A helical minibinder for ribosome silencing factor

The site on ribosome silencing factor from Bacillota poses a problem of mixed chemistry. Aromatic and aliphatic side chains lie among charged groups and exposed backbone, on a surface built from strands, helices and loops. A partner must cover the nonpolar parts while compensating any polar group that it shields from water. The candidate here is a 75-residue minibinder that meets the target with its first and third helices. Every structure and every effect on binding described here is computed, not measured.

Target sequence: MKKEFHDKNDLILKVADDKLAKDITILEMDPGRGICDYFIIMTGRNKNHTQAIADAIEDALYENEIPPLRKDGFREGSWILLDCGETLVHIFTSDQRDFYNLEGLWSKETKDKEGQEKEETEE

Starting binder: GLSNREKFRIEFNKLLKSIQSVVEENPDLSLEELQEIFEKKFDEIVEKYGMSDDEAIGPRATLMTILPRIYKKNQ

Here is the predicted structure of the unmutated complex.
């Protein structure tokens, strides 16, 4: 049975939630940089779970005739990237998500200037 | 001090943020030439901080996904 969605992001979010992805975060990207409109960032429990989430999202996008342009990191599984055009989907294991902290790097609304600046100056 | 992995993350973030200025400062370079430059820079920080090939997959994919998009916008 074909599911109908009005928005690619809504489809990705629903599938990720159905597959029990954790801490699903949407970042609206700065339009002036021209990278994309959104990052969607989420966590799988382990590399097998990140792969299962990625597979489910990819399958749903194919069923709706809007497949991702490319998929990277799937085989290794700790950081999978689905290039969905205006949206880039990042599926991490918890340790990799914490380490790279993409939402801190790209989010303008969550900056903590004093705390982050002090930690960056440690040598 | 910072661990090698933390130093890698910092340098990787700097590399990501440098894409816009490098593209703007080098208008005569093709996308392929820019990709070679960024791949080389990325490989240098991977080697410098001892990141494994597996650890480099995600960050390399992200870098190489973002670069062509910024390049195209500046055309």
């Amino acid at each position: 049975m074909k599911k109908e969605f009005h928005d690619k992001n809504d489809l990705i979010l629903k599938v990720a939630d159905d597959k029990l992805a954790k801490d699903i975060t949407i970042l609206e990207m700065d339009p002036g940089r021209g990278i994309c409109d959104y990052f969607i960032i989420m966590t799988g429990r382990n590399k097998n779970h990140t792969q299962a989430i990625a597979d489910a999202i990819e399958d749903a996008l194919y069923e709706n005739e809007i497949p991702p342009l490319r998929k990277d990191g799937f085989r290794e599984g700790s950081w999978i990237l689905l290039d969905c055009g205006e949206t880039l989907v990042h599926i991490f294991t918890s340790d990799q998500r914490d380490f790279y902290n993409l939402e801190g790097l790209w989010s303008k609304e969550t900056k903590d200037k004093e705390g982050q600046e002090k930690e960056e100056t440690e040598e | 001090g910072l661990s090698n992995r933390e130093k890698f993350r910092i340098e990787f973030n700097k590399l990501l943020k440098s894409i816009q200025s490098v593209v703007e400062e080098n208008p005569d370079l093709s996308l392929e030439e820019l990709q070679e430059i960024f791949e080389k820079k990325f490989d240098e920080i991977v080697e410098k901080y001892g990141m494994s090939d597996d650890e480099a997959i995600g960050p390399r994919a992200t870098l190489m996904t973002i670069l062509p998009r910024i390049y195209k916008k500046n055309q």

Each trial makes one replacement in the incumbent, the best design up to that point.

1. N13Y, in helix 1, is predicted to boost binding. The original asparagine touches only the target's Leu105. Tyrosine keeps that contact, rests against the target's Tyr100 and forms a hydrogen bond to its backbone, so the gain plausibly comes from longer reach. Elsewhere, binder Ile66 meets target Trp106, while binder Lys17 leaves Leu105. The replacement is carried forward.

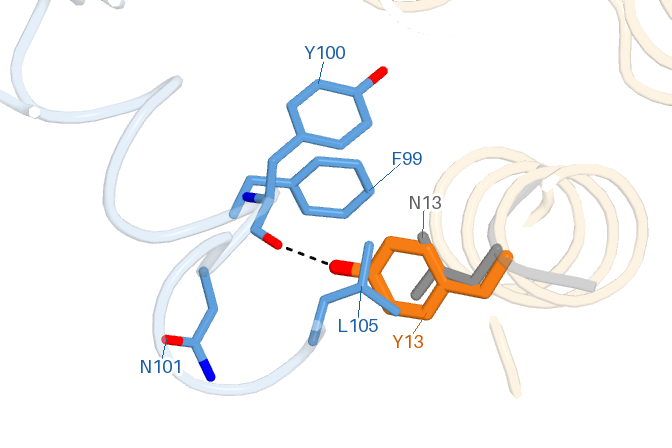
N13Y beside target Phe99, Tyr100, Asn101 and Leu105, with the old side chain gray, the new one orange and the target's residues blue. Only one of the repeated predictions is pictured each time, with dashes for its possible hydrogen bonds; the text counts only contacts that most of the models share.

2. With F8V, also in helix 1, predicted affinity falls sharply. Phenylalanine only grazes the target's Tyr100, whereas valine lies against the neighboring Phe99, and binder Arg69 loses its nonpolar contact with target Ile35. These changes seem small for such a penalty; the ring may be needed to support the binder's own fold.

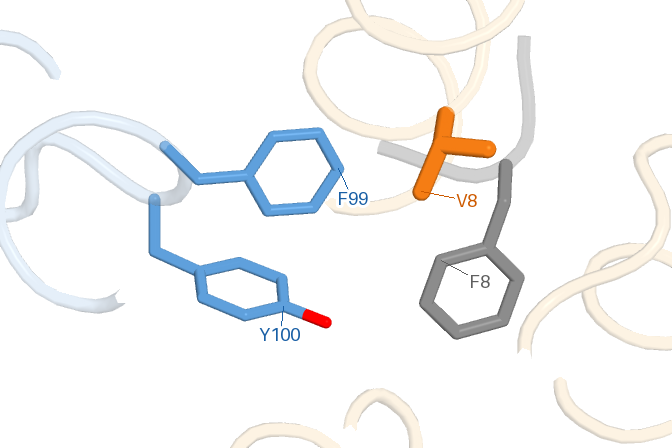
F8V with target Phe99 and Tyr100.

3. T65I, in helix 3, is expected to hurt badly. Threonine sits against Leu81 and Leu88 on the target's strands, but isoleucine, although more hydrophobic, retains only Leu81. Binder Phe12, Thr62 and Lys73 also lose contacts, which suggests that the added bulk disturbs the seating of both helices.

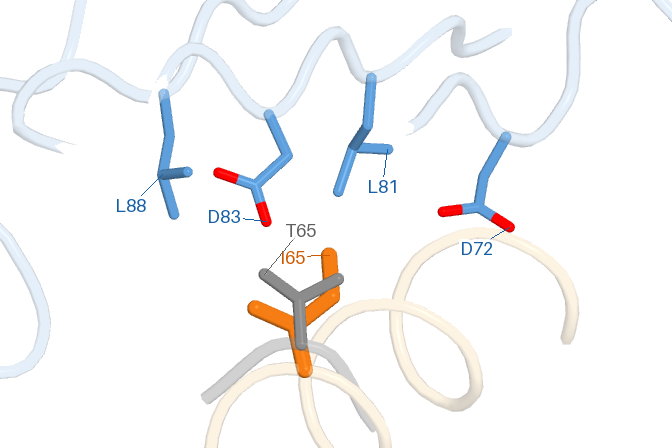
T65I among target Asp72, Leu81, Asp83 and Leu88.

4. Computed binding goes down steeply with G58M in helix 3. Glycine scarcely reaches the target's Trp79, while methionine spreads over Asp72, Gly73, Trp79 and Leu81. At the same time, binder Asp54 and Ile57 part from target Glu76. The new side chain may act as a wedge where the helix needs to lie close.

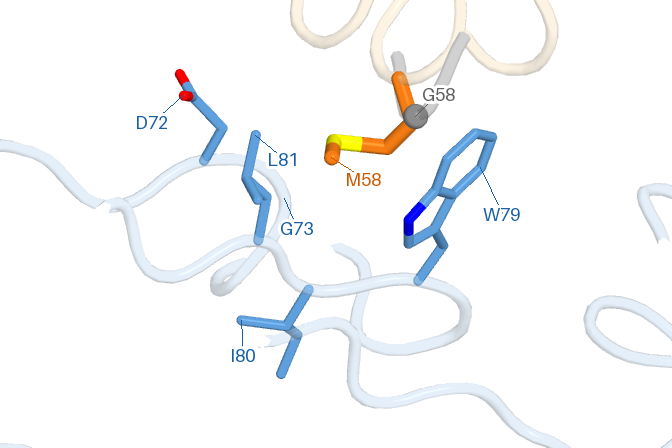
G58M facing target Asp72, Gly73, Trp79 and Leu81.

5. R5K, in helix 1, leaves predicted affinity about where it was. Lysine lies against the target's Phe99 as arginine does, and one long, positively charged side chain can apparently stand in for the other. The incumbent keeps Arg5.

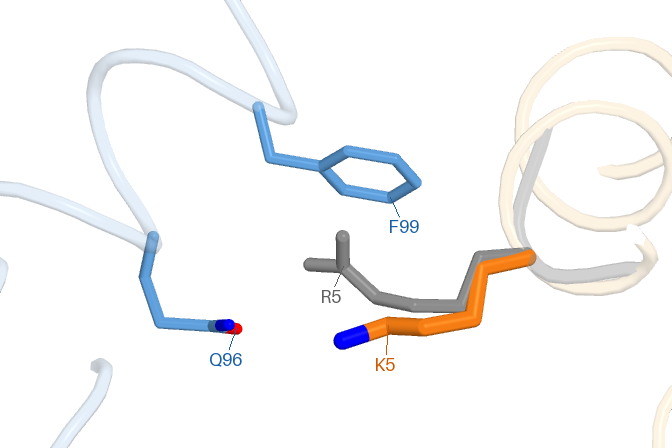
R5K near target Gln96 and Phe99.

6. Y13Q makes no appreciable difference to computed binding. Glutamine gives up the ring's contact with the target's Tyr100, but preserves the hydrogen bond to its backbone and the contact with target Leu105. The starting asparagine lacks that bond, so reaching the backbone probably matters more than being aromatic. Tyr13 stays in the incumbent.

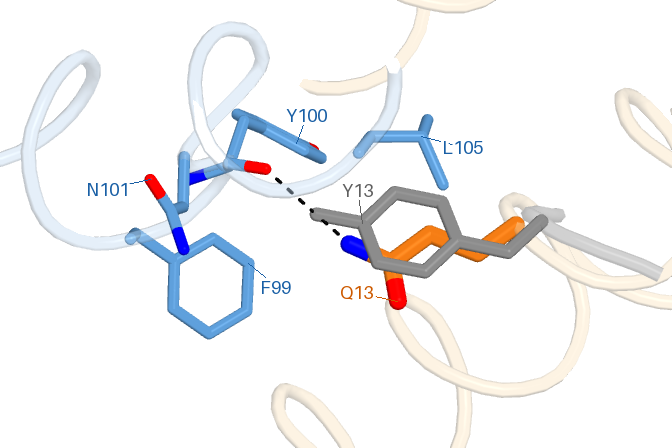
Y13Q alongside target Phe99, Tyr100, Asn101 and Leu105.

7. The T62Q variant, altered in helix 3, is expected to be a much weaker binder. Both side chains touch the target's Trp79, and binder Lys73 loses a hydrogen bond to the backbone of target Gly32. That bond also disappears without cost in trial 6, so the contacts leave the result unexplained.

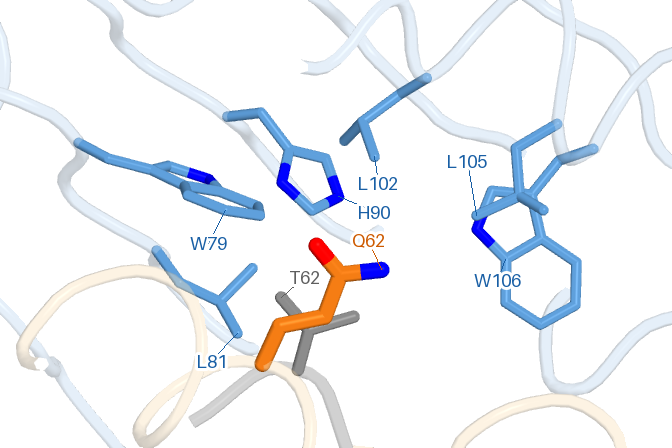
T62Q with target Trp79, Leu81, His90, Leu102, Leu105 and Trp106.

8. A61H, one position earlier in helix 3, is predicted to diminish binding greatly. Histidine meets the target's Asp72 just as alanine does, without gaining a hydrogen bond or salt bridge. A bulky polar ring may be costly to accommodate where a methyl group already makes contact.

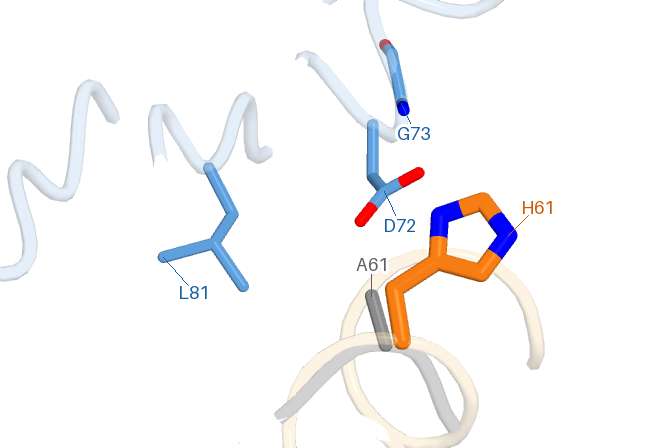
A61H opposite target Asp72, Gly73 and Leu81.

9. Predicted affinity rises with F12W in helix 1. Phenylalanine contacts only the target's Tyr100, while tryptophan also reaches Trp79 and Leu102. The larger indole probably fills a nonpolar space between the target's strand and helical surfaces. Binder Arg5 gains a hydrogen bond to target Gln96, and binder Lys73 loses its bond to target Gly32. The incumbent now carries both N13Y and F12W.

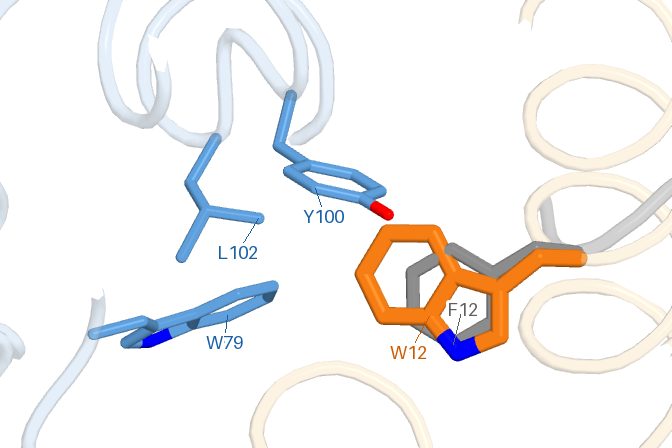
F12W among target Trp79, Tyr100 and Leu102.

10. G58A is expected to hurt. The added methyl group turns glycine's marginal contact with the target's Trp79 into a fuller one, and binder Asp54 no longer sits close to the like charge of target Glu76. Both changes look favorable, yet alanine fares worse than glycine, as methionine does by a wider margin. The likely reading is that this position has little room for any side chain.

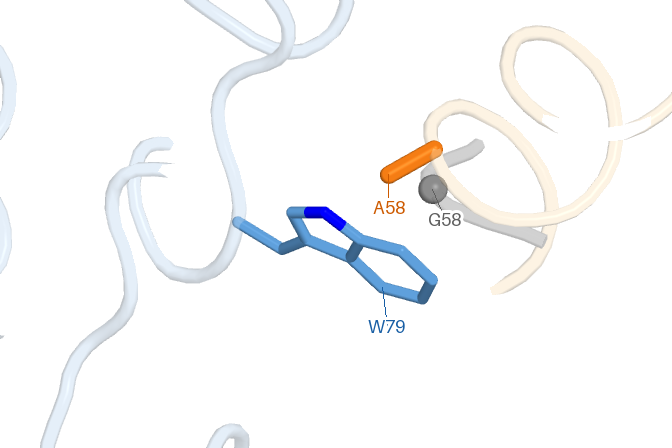
G58A next to target Trp79.

11. With T62S, computed binding goes down. In the present incumbent, threonine lightly brushes the target's Trp79, Leu81 and His90, whereas serine settles against Trp79 alone. Since both the smaller serine and the longer glutamine lose ground, threonine's compact, branched shape may suit this space.

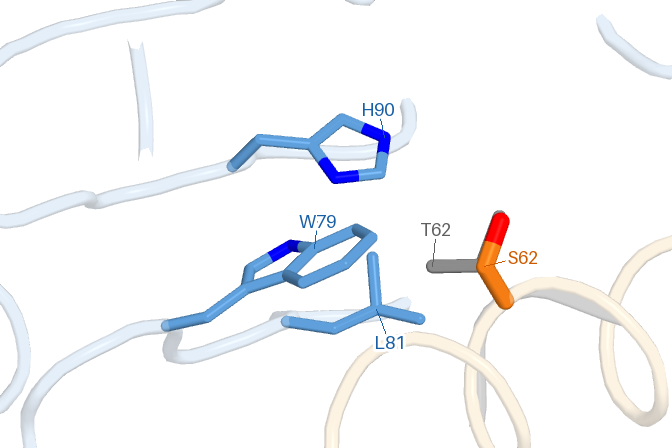
T62S beside target Trp79, Leu81 and His90.

12. Q20V, in helix 1, is predicted to diminish binding. Either residue makes only glancing contact with the target's Arg33, and binder Thr65 gains a contact with target Asp83, so the interface offers no clear cause. Valine's lower preference for helices may contribute.

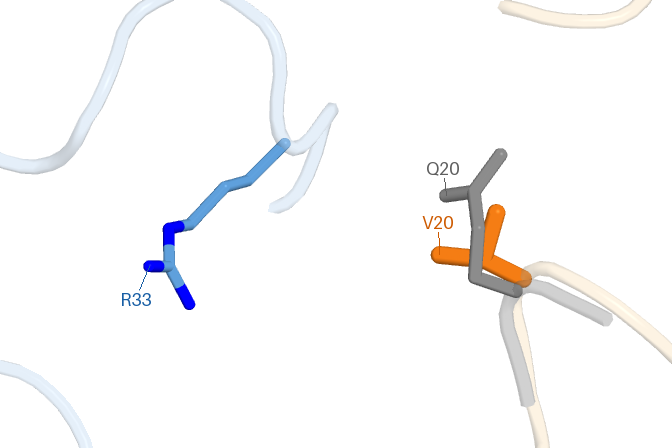
Q20V near target Arg33.

13. R69E, a charge reversal in helix 3, makes predicted affinity fall steeply. Arginine forms a salt bridge with the target's Asp83, lies against Ile35 and donates hydrogen bonds to the loop backbone at Ile35 and Gly85. Glutamate loses all of this and brings a negative charge close to Asp83. The lost network and the new repulsion probably both contribute.

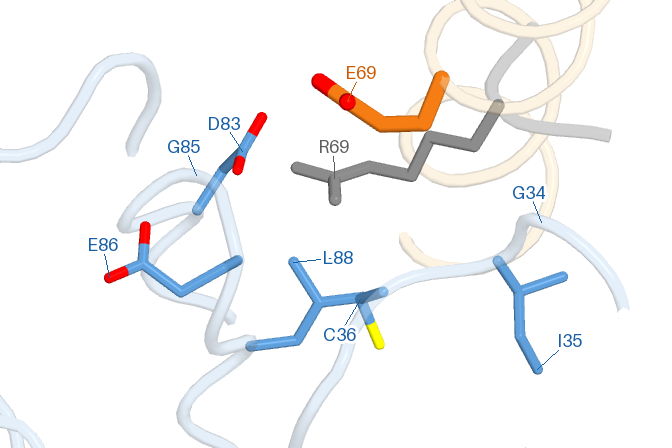
R69E with nearby target residues, including Ile35, Asp83 and Gly85.

14. R9M, in helix 1, is expected to give a far weaker binder. Arginine rests on the target's Phe99 and forms a hydrogen bond to its backbone. Methionine touches both Phe99 and Tyr100 but cannot donate that bond, and the wider nonpolar contact appears to be poor compensation.

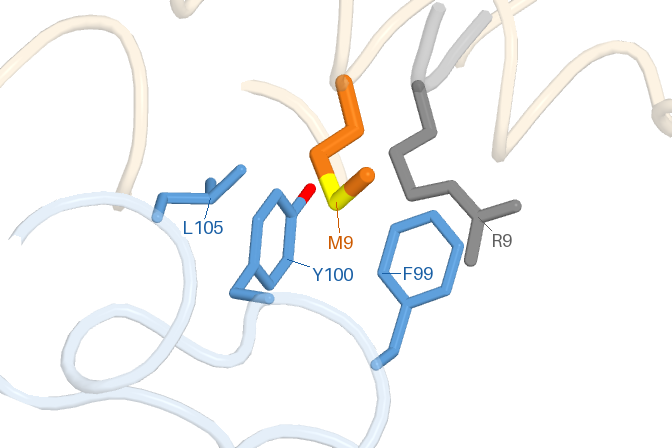
R9M facing target Phe99, Tyr100 and Leu105.

15. Computed binding goes down with R5I. Isoleucine keeps the contact with the target's Phe99 but loses the hydrogen bond to Gln96, along with the positive charge. New contacts from binder Glu6 and Arg9, to target Phe99 and Tyr100 respectively, do not appear to offset the loss.

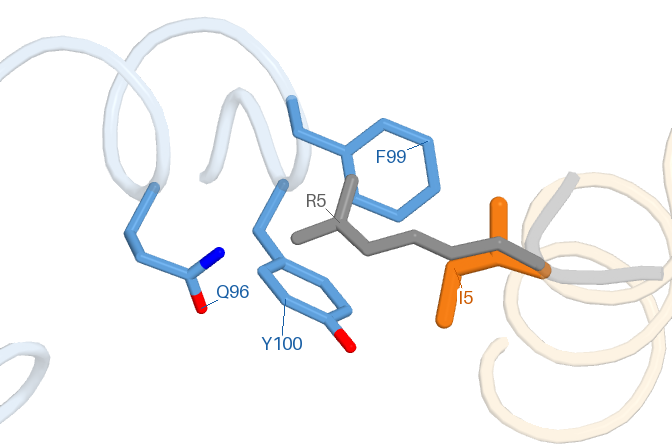
R5I alongside target Gln96, Phe99 and Tyr100.

16. R5Y is also expected to hurt. Tyrosine preserves both the contact with target Phe99 and the hydrogen bond to Gln96, and binder Ile70 gains a backbone hydrogen bond with target Gly34. The Gln96 bond alone therefore cannot explain the preference at this position. Lysine is tolerated in an earlier incumbent while both neutral replacements lose ground here, so positive charge may be what counts against this acidic target.

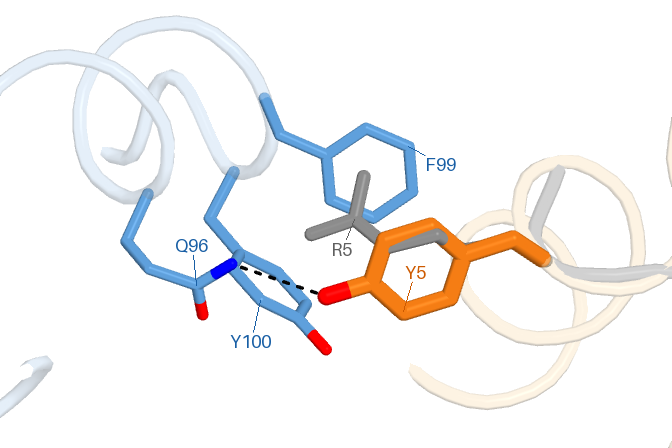
R5Y with target Gln96, Phe99 and Tyr100, the old binder superimposed on the new pose.

The best design is the incumbent from trial 9, carrying N13Y and F12W. It is expected to be a much stronger binder than the starting design, and its interface is modelled with confidence.

Final binder: GLSNREKFRIEWYKLLKSIQSVVEENPDLSLEELQEIFEKKFDEIVEKYGMSDDEAIGPRATLMTILPRIYKKNQ

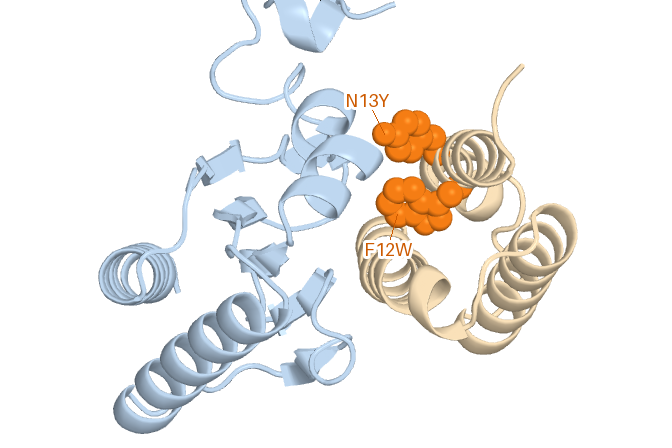
The whole final complex, with the target pale blue, the binder pale orange and the side chains introduced by F12W and N13Y as orange spheres.

On helix 1, the predictions favor a large aromatic residue at position 12 to span the target's Trp79, Tyr100 and Leu102. Position 13 needs a side chain able to hydrogen-bond to the backbone of Tyr100, and tyrosine or glutamine serves. Arginine is favored at position 9, where it bonds to the backbone of target Phe99, as is a long cationic residue at position 5. Binder Phe8 is worth keeping despite its slight contact with the target.

On helix 3, they favor arginine at position 69, paired with the target's Asp83 and nearby loop backbone. Residues facing the strands should stay compact: glycine at 58, alanine at 61 and threonine at 62 and 65. Binder Pro59, Ile66 and Ile70 supply nonpolar contacts, though no trial tests them. The changes to avoid are added bulk against the strands, trimming position 62 to serine, valine at 8 or 20, a negative charge beside target Asp83, and trading a hydrogen bond to the target's backbone for nonpolar contact alone.